# Reading a nanobody interface on a DUF1090 helix

The surface this nanobody covers is a helical stretch of a DUF1090 domain-containing protein from Pectobacteriaceae, where charged side chains are interspersed with hydrophobic ones. All structures here are computed, and every change in binding is a prediction rather than a measurement.

Target sequence: MKLSPSKLSPSIIALSVLLSGHALANTANQVETCQQKAQDIQRQIDEARKHGNQNRISGLEKALDGVTTHCTDAGLAEKRQETIAEKRKDVAERQQELNESRQKGDDAEKILKRERKLAEAEQELRAAERGASQ

Starting nanobody: QVQLVESGGGSVQAGGSLRLSCAASGVTGSINTMGWFRQAPGKQREFVAAILVGNGKTYYADSVKGRFTITRDNAKNTMYLQMDSLKPEDTAVYYCNAYIFLSGGRSEDYWGQGTQVTVSS

Modelled complex:
């Protein structure tokens, strides 16, 4: 078993509380910090303990150690930008595939499938951009 | 849970018309497209028509173009298929389909149970 911060799958959440009475709508735009990442992992550990899932607890404890030892906010920001660039590339590729399908005269069902894939890539890009915005 | 409910199927003489409806309920994501597919006995399911929810653009299989019209009620996740100049070859079970974007970046196709259309010569 490897000790590695790259095993972290942070999807998460749990913000340090904002000072004063800021509207909760603003929290949707905050970028995840290493502290928030560690807090979320701790919450998952607490939940796994309630259910006695020892394998999950062990994996989460390794993830927490990786975050507390190796996570930097600059590294998180870089990874978010890499994800955005990847999603932009995906959108461009799906757009090119749709354009080629139309130029070849593909039937309506094939063109619809390409439109669906493009729309999916565009939604993924918007989601990645929302997670990175300030 | 997402549920697609078809109605409007039945029997009609060649040259006649039918109007199918599909109502979507229980949608927790966003509908990208709605459409109709059909399957005759012993044949593969085939595409009939679709409409993109975001811009209203429509697509038709060549075999039905000019005879069938797909529309959508803007206010209610409901779409319709007007089928005119029906032919015996249009006899099939017609399935409603919705392509829905879900949370977490997933997307899924959902299908209705199907409604029978029978066209007699």
């Amino acid at each position: 078993m490897k000790l590695s911060p790259s095993k972290l799958s942070p999807s998460i959440i749990a913000l340090s509380v904002l000072l004063s009475g800021h509207a909760l709508a603003n929290t949707a735009n905050q970028v995840e910090t290493c502290q928030q990442k560690a807090q979320d992992i701790q919450r998952q550990i607490d939940e796994a303990r309630k259910h006695g899932n020892q394998n999950r607890i062990s994996g989460l404890e390794k993830a927490l150690d990786g975050v507390t030892t190796h996570c930097t906010d600059a590294g998180l920001a870089e990874k978010r930008q890499e994800t955005i660039a990847e999603k932009r590339k995906d959108v461009a590729e799906r757009q090119q595939e749709l354009n080629e399908s139309r130029q070849k005269g593909d039937d309506a069902e094939k063109i619809l499938k390409r439109e669906r894939k493009l729309a999916e890539a565009e939604q993924e890009l918007r989601a990645a951009e929302r997670g990175a915005s300030q | 849970q997402v549920q697609l409910v078809e109605s409007g199927g039945g029997s009609v003489q060649a040259g006649g018309s039918l109007r199918l409806s599909c109502a979507a309920s229980g949608v927790t994501g966003s509908i990208n497209t709605m459409g109709w597919f059909r399957q005759a006995p012993g044949k593969q399911r085939e595409f009939v028509a679709a409409i993109l929810v975001g811009n209203g653009k429509t697509y038709y299989a060549d075999s039905v173009k000019g005879r069938f019209t797909i529309t959508r009620d803007n206010a209610k996740n409901t779409m319709y298929l007007q089928m005119d100049s029906l032919k015996p070859e249009d006899t099939a079970v017609y399935y409603c389909n919705a392509y829905i974007f879900l949370s977490g970046g997933r997307s899924e196709d959902y299908w209705g149970q199907g409604t029978q259309v029978t066209v007699s010569s």

Numbering runs sequentially along each chain, not by an antibody scheme. At the start, the binder's framework and CDR2 cover the target from A108 to E115. CDR1 and CDR3 meet target R116, and CDR3 continues to target Q123. Every mutation is in the binder, and each variant is compared with the parent sequence, the best design up to that point.

## 1. K57R

What happens when one positive residue replaces another in CDR2?

Result: K57R is predicted to strengthen binding and becomes the parent sequence. Like the lysine, R57 forms a salt bridge with target E115 while sitting near the like-charged target R102. Binder T33 loses its hydrogen bond to target R116. Arginine's broader charged group may suit the glutamate better, but the contacts themselves do not explain the gain.

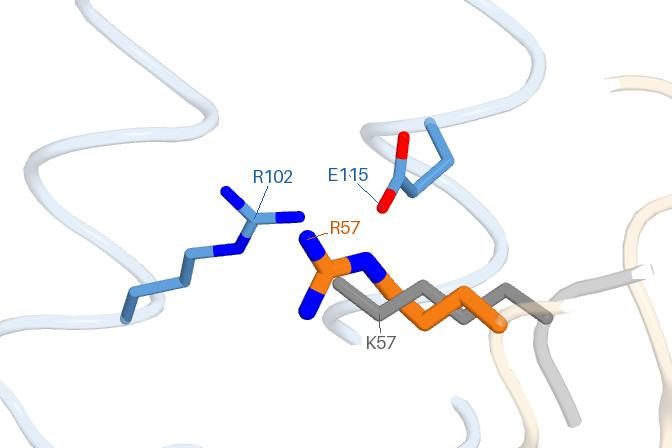
K57R beside target R102 and E115, with the old side chain in gray, the new one in orange and target residues in blue. Here and below, any dashes link polar atoms that lie close in one sampled model; the discussion ignores those that don't recur across predictions.

## 2. G105P

Does it matter if a flexible CDR3 glycine becomes proline, as in G105P?

Result: Predicted binding is essentially unchanged, and the parent sequence stays. The glycine has no consistent contact, and proline only grazes target E124.

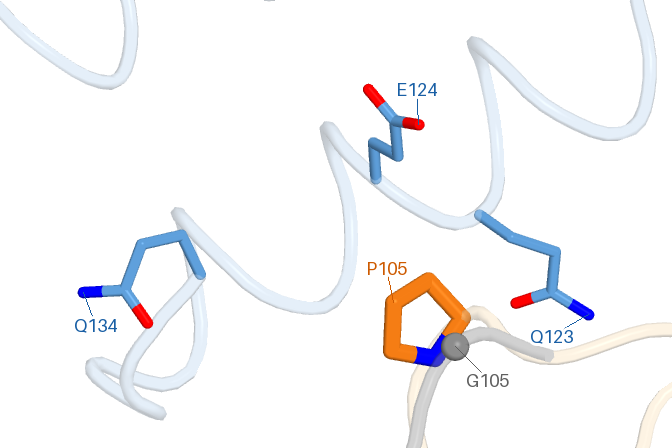
G105P with target Q123, E124 and Q134.

## 3. N32D, T33W, F101R

How does the binder fare with N32D and T33W in CDR1, plus F101R in CDR3?

Result: The variant scores far below the parent sequence and cannot be placed reliably on the target. In the parent, N32 brushes target R116 and A119, T33 rests against target L112, and F101 lies over target A119, E120 and Q123. Added bulk or charge could disturb this arrangement, but no single mutation can be blamed.

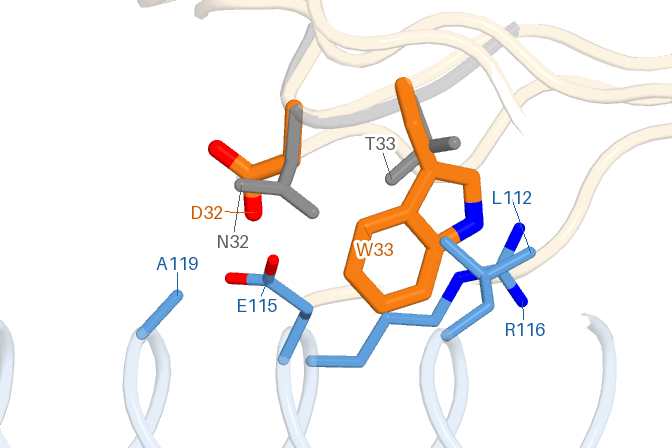
T33W and N32D laid onto the parent's pose, with target L112, E115, R116 and A119.

## 4. N32V

What does a small, branched hydrocarbon do at CDR1 position 32?

Result: With N32V the modelled interaction gets stronger, and the mutation is carried forward. Where asparagine only brushed the surface, valine sits against target R116. Arginine has a hydrocarbon stem beneath its charged tip, which plausibly suits a nonpolar neighbor. Binder T33 also regains its hydrogen bond to that arginine, and F101 trades contact with target A119 for target E124.

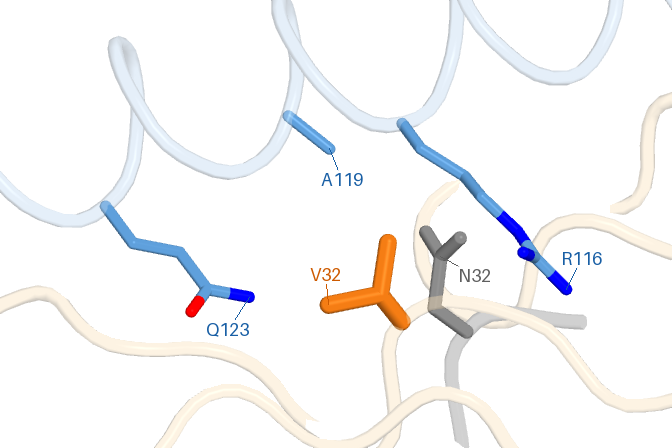
N32V with target R116, A119 and Q123.

## 5. Y59N, Y99R, D109G

What follows from Y59N in CDR2 together with Y99R and D109G in CDR3?

Result: The variant scores about level with the parent sequence and is not kept. It adopts a different pose. Binder Y59 lay against target A108, I111 and E115, whereas N59 meets target N99 and R102, still hydrogen-bonding to the latter. Binder R99 lies along target E115, R116 and A119 without the tyrosine's hydrogen bond to target E120, and G109 gives up the salt bridge to target R116. Because the binder has moved, the tie says little about these positions in the original pose.

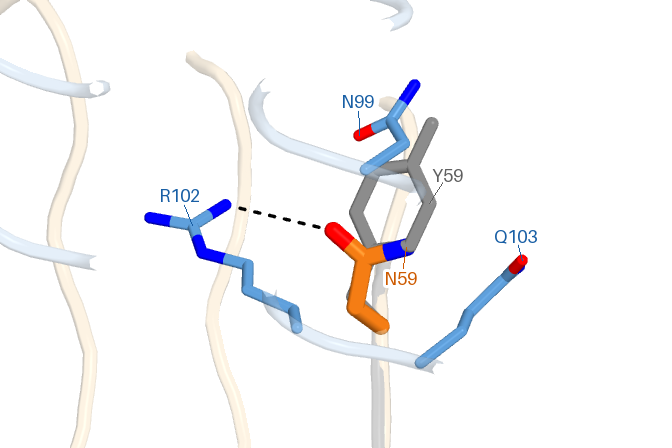
Y59N with target N99, R102 and Q103, the old binder laid onto the new pose.

## 6. V32N, T33S, F101E

What about the polar combination of V32N and T33S in CDR1 and F101E in CDR3?

Result: This is expected to be a weaker binder, and it is dropped. N32 touches target R116 and hydrogen-bonds to its backbone, while S33 preserves the threonine's hydrogen bond. E101 retains target Q123 but loses the phenylalanine's contacts with target E120 and E124, which may repel it. Reversing the helpful N32V probably contributes too.

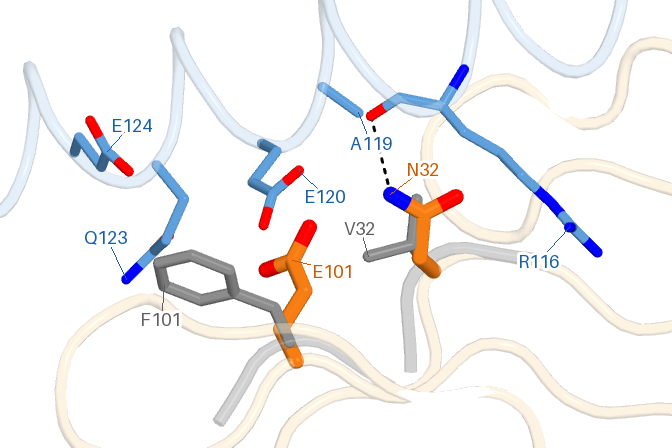
F101E and V32N with target R116, A119, E120, Q123 and E124.

## 7. T33W, A50F, S107R

How do larger side chains fare in all three loops, with T33W, A50F and S107R?

Result: Together they are predicted to weaken binding sharply, and no dependable pose emerges. In the parent sequence, which stays, T33 hydrogen-bonds to target R116, A50 sits against target L112, and S107 hydrogen-bonds to target E120. Crowding is a reasonable guess. T33W appears in both unplaceable variants so far, but never alone.

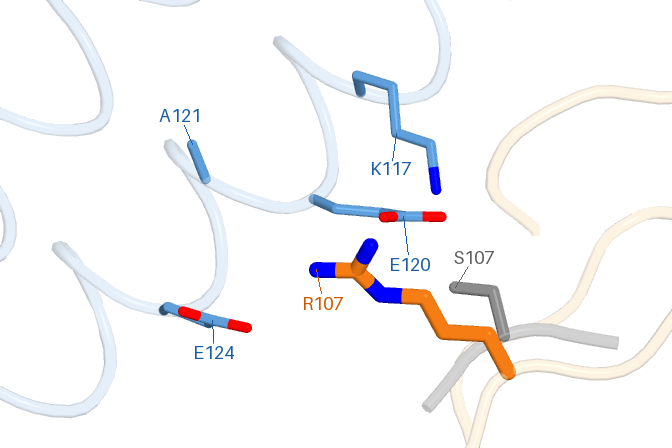
S107R laid onto the parent's pose, with target K117, E120, A121 and E124.

## 8. D109Q

What is the effect of removing a negative charge from CDR3 with D109Q?

Result: The modelled interaction holds about steady, so the parent sequence stays. Glutamine loses the salt bridge to target R116. Binder T33 and N97 lose their hydrogen bonds to that arginine, and F47 loses target A108, while S107 gains a backbone hydrogen bond to target E120. The salt bridge seems dispensable here, perhaps because water competes well for such charges.

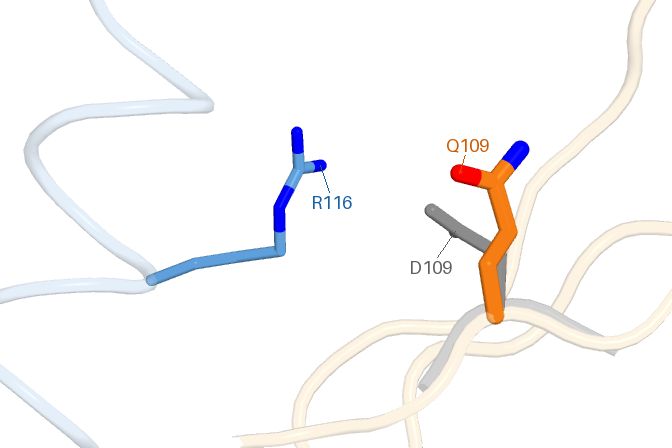
D109Q with target R116.

## 9. T33D

And what if T33D adds a negative charge to CDR1?

Result: No clear change in binding is predicted, and the mutation is not kept. Aspartate turns the hydrogen bond with target R116 into a salt bridge and touches target L112, while binder R57 settles against target R102. However, V32 loses target R116 and F101 loses target E124. The gains and losses may cancel.

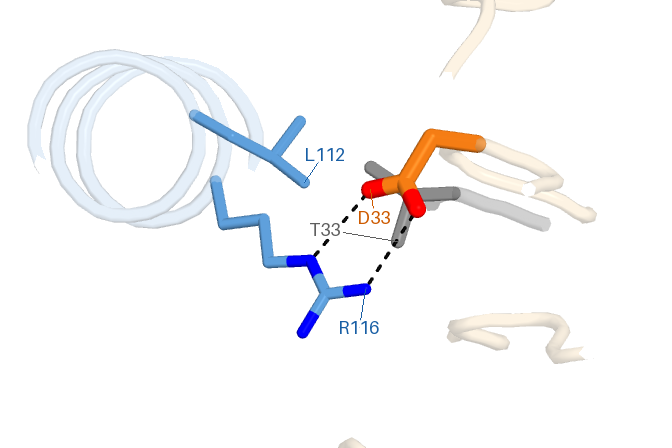
T33D with target L112 and R116.

## 10. G105P

Does G105P in CDR3 behave differently now that the parent sequence carries V32?

Result: It again scores about the same and is set aside. Glycine and proline both merely skim target E124, so the ring seems to add no useful contact.

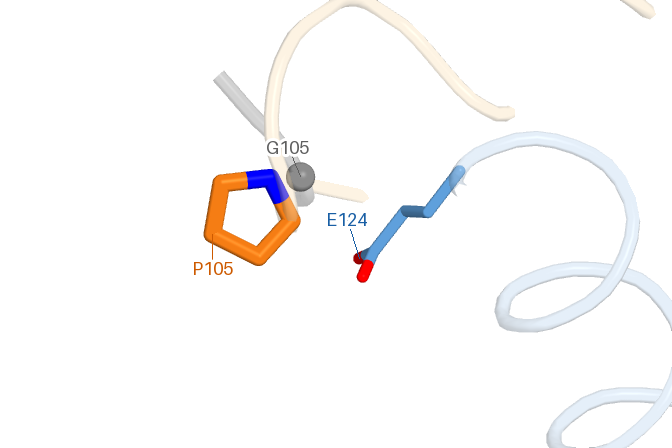
G105P with target E124.

## 11. S30F, G105A, S107V

What comes of three more hydrophobic residues, S30F in CDR1 and G105A and S107V in CDR3?

Result: Predicted binding stays much as it was, as does the parent sequence. F30 and A105 turn glancing contacts with target Q123 and E124, respectively, into closer ones. V107 leans on target E120 but cannot make the serine's hydrogen bond. Extra nonpolar contact with these polar residues brings no net gain here.

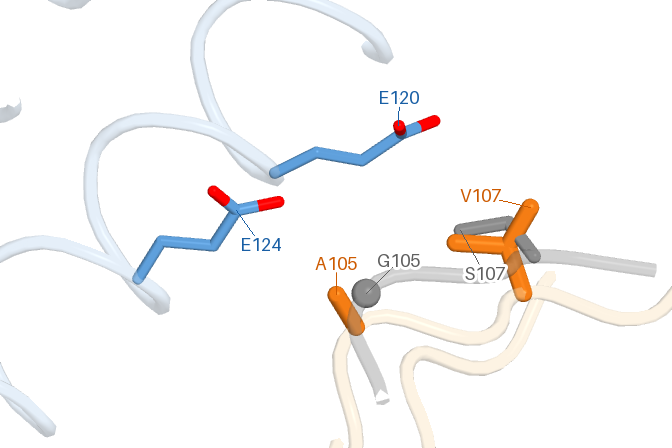
S107V and G105A with target E120 and E124.

## 12. R57K, Y59Q, S107D

How do R57K and Y59Q in CDR2 combine with S107D in CDR3?

Result: The modelled interaction gets weaker, and the variant is dropped. K57 stays near target R102 but now lacks the salt bridge to target E115. Q59 hydrogen-bonds to that glutamate and touches target I111 and L112, yet loses the tyrosine's hold on target R102 and A108. D107 pairs with target K117 but puts a negative charge beside target E120, the serine's former partner. Any of the three could contribute.

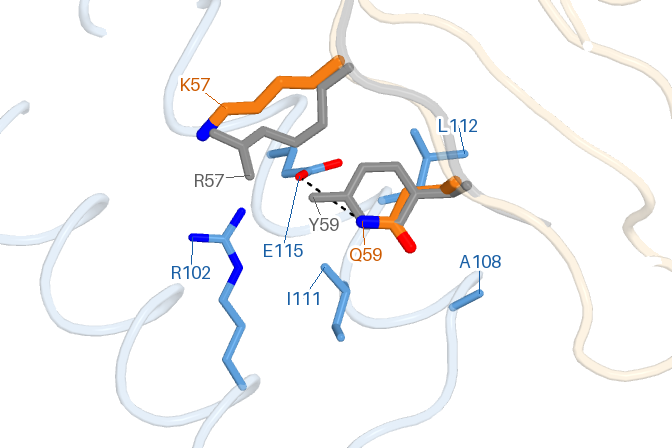
Y59Q and R57K with target R102, A108, I111, L112 and E115.

## 13. G105K

What does a positive charge do at CDR3 position 105?

Result: G105K neither strengthens nor weakens predicted binding appreciably, and it is not kept. Like glycine, lysine makes only fleeting contact with target E124. An opposite charge nearby does not guarantee a salt bridge.

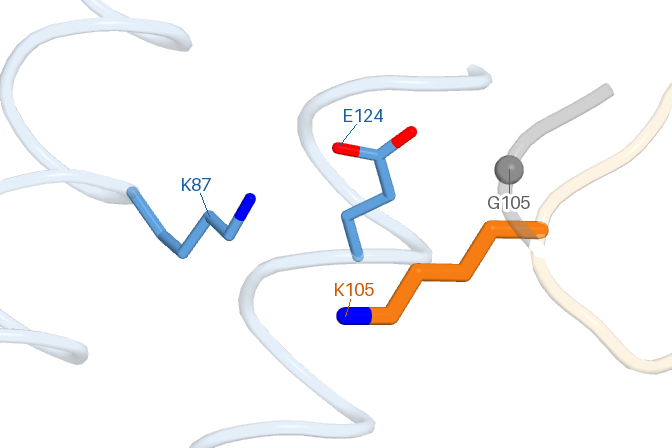
G105K with target K87 and E124.

## 14. V32S

How does serine compare with valine at CDR1 position 32?

Result: V32S scores below the parent sequence, so valine stays. Serine loses the contact with target R116 and just grazes target A119, while binder F101 shifts from target E124 back to A119. Valine has now outscored both asparagine and serine in single swaps, which suggests a preference for a compact nonpolar group.

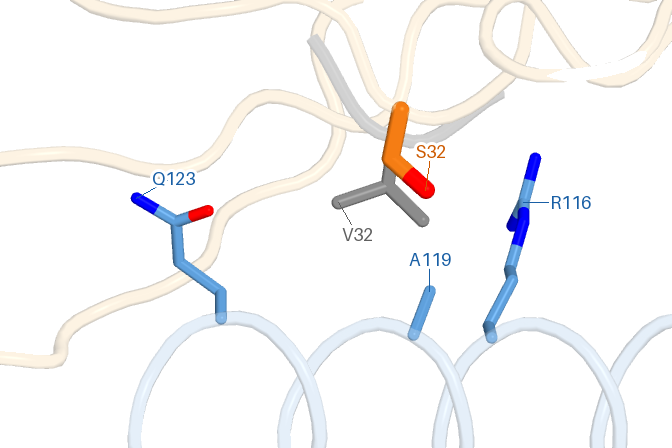
V32S with target R116, A119 and Q123.

## 15. N97W

What happens when N97W puts a large aromatic ring at the base of CDR3?

Result: The variant is expected to be a much weaker binder and is dropped. Tryptophan lies against target L112 and R116 but gives up the asparagine's hydrogen bond to the arginine. Binder V32 and T33 lose their hold on that arginine too, with T33 touching the leucine instead, and F47 loses target A108. Since variant 8 loses the same hydrogen bonds without a clear penalty, bulk is the likelier cause.

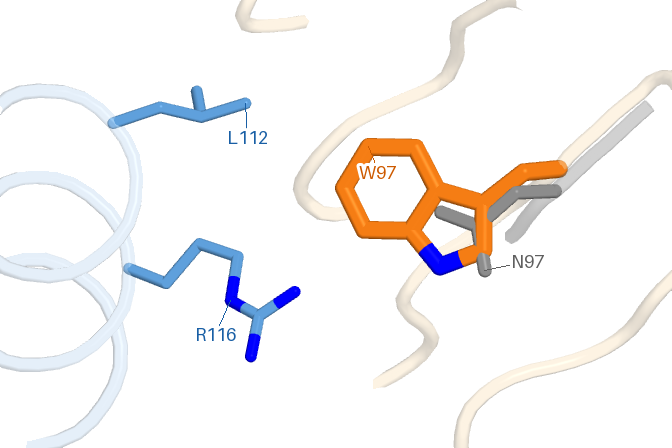
N97W with target L112 and R116.

## 16. Y99F, F101K, D109S

How does CDR3 respond to Y99F, F101K and D109S together?

Result: The variant falls far below the parent sequence in score and is not kept. F99 still lies against target R116 and E120, minus the tyrosine's hydrogen bond. K101 keeps target Q123 and forms a salt bridge with target E124, but loses target E120. S109 hardly reaches target R116, the aspartate's former partner. Losing the ring at 101 may matter, though this combination cannot establish it.

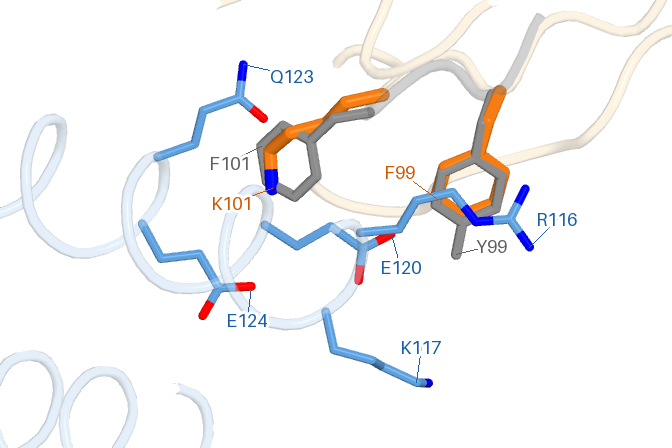
F101K and Y99F with target R116, K117, E120, Q123 and E124.

## 17. T33D, Y99F, G104P

What do T33D in CDR1 and Y99F and G104P in CDR3 do as a set?

Result: They are predicted to strengthen binding, and all three enter the parent sequence. D33 forms a salt bridge with target R116 and rests against it and target L112. F99 keeps the ring contacts with target R116 and E120 without the hydrogen bond. P104 meets target E124, where glycine had no lasting contact, and the backbone of G105 now hydrogen-bonds to that glutamate. Binder V32 also reaches target A119, and R57 settles against target R102.

Proline may hold the loop in a useful shape. Still, T33D alone made no clear difference and the other two are never tested alone, so the credit belongs to the set.

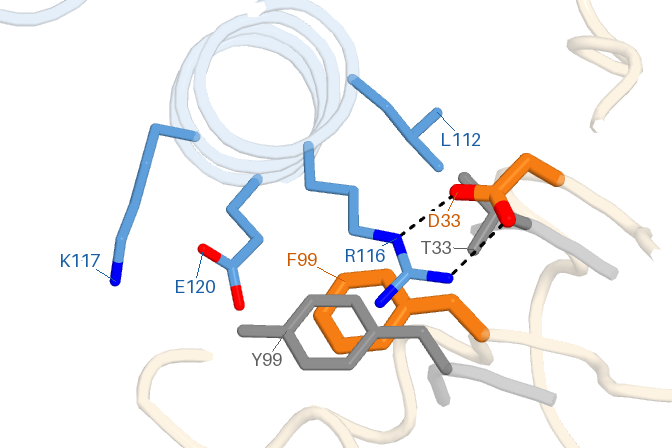
Y99F and T33D with target L112, R116, K117 and E120.

## 18. F101K

What does F101K do on its own in CDR3?

Result: The modelled interaction gets much weaker, and phenylalanine stays. Lysine touches and hydrogen-bonds to target Q123 but loses target E120 and E124. Binder V32 also loses target A119, F99 loses target E120, and P104 loses target E124. The ring appears to support its neighbors' contacts as well as its own, consistent with the lower score of every variant that puts a charge here.

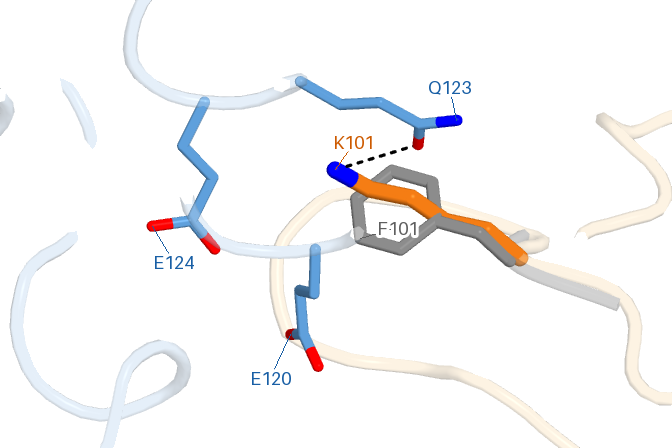
F101K with target E120, Q123 and E124, the old binder laid onto the new pose.

## What this target wants from a binder

The best design is variant 17, carrying N32V, T33D, K57R, Y99F and G104P. It scores far above the starting nanobody, with moderate confidence in its predicted interface.

Final sequence: QVQLVESGGGSVQAGGSLRLSCAASGVTGSIVDMGWFRQAPGKQREFVAAILVGNGRTYYADSVKGRFTITRDNAKNTMYLQMDSLKPEDTAVYYCNAFIFLSPGRSEDYWGQGTQVTVSS

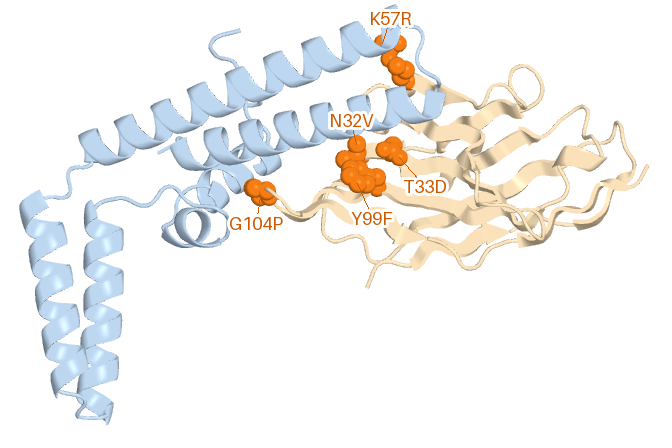
The final complex, with the target in pale blue, the binder in pale orange and side chains that differ from the start as orange spheres.

Around target R116, the predictions favor a compact hydrophobic residue at binder position 32, small polar residues at 33 and 97, and an aromatic ring at 99. Toward target E120, Q123 and E124, they favor phenylalanine at 101, with proline at 104 supported only in company with D33 and F99. At target E115, they prefer arginine to lysine at 57. Binder F47, A50, L52 and Y59 cover the target from A108 to E115, though none is tested alone.

Binder position 105 tolerates varied side chains, and 109 can lose its charge. The predictions argue against a charge at 101, serine or asparagine at 32, and tryptophan at 97, and less directly against bulk at 33 or 50. Charged as this helix is, the models favor side chains that fit closely along it, and an added salt bridge alone is no assurance of improvement.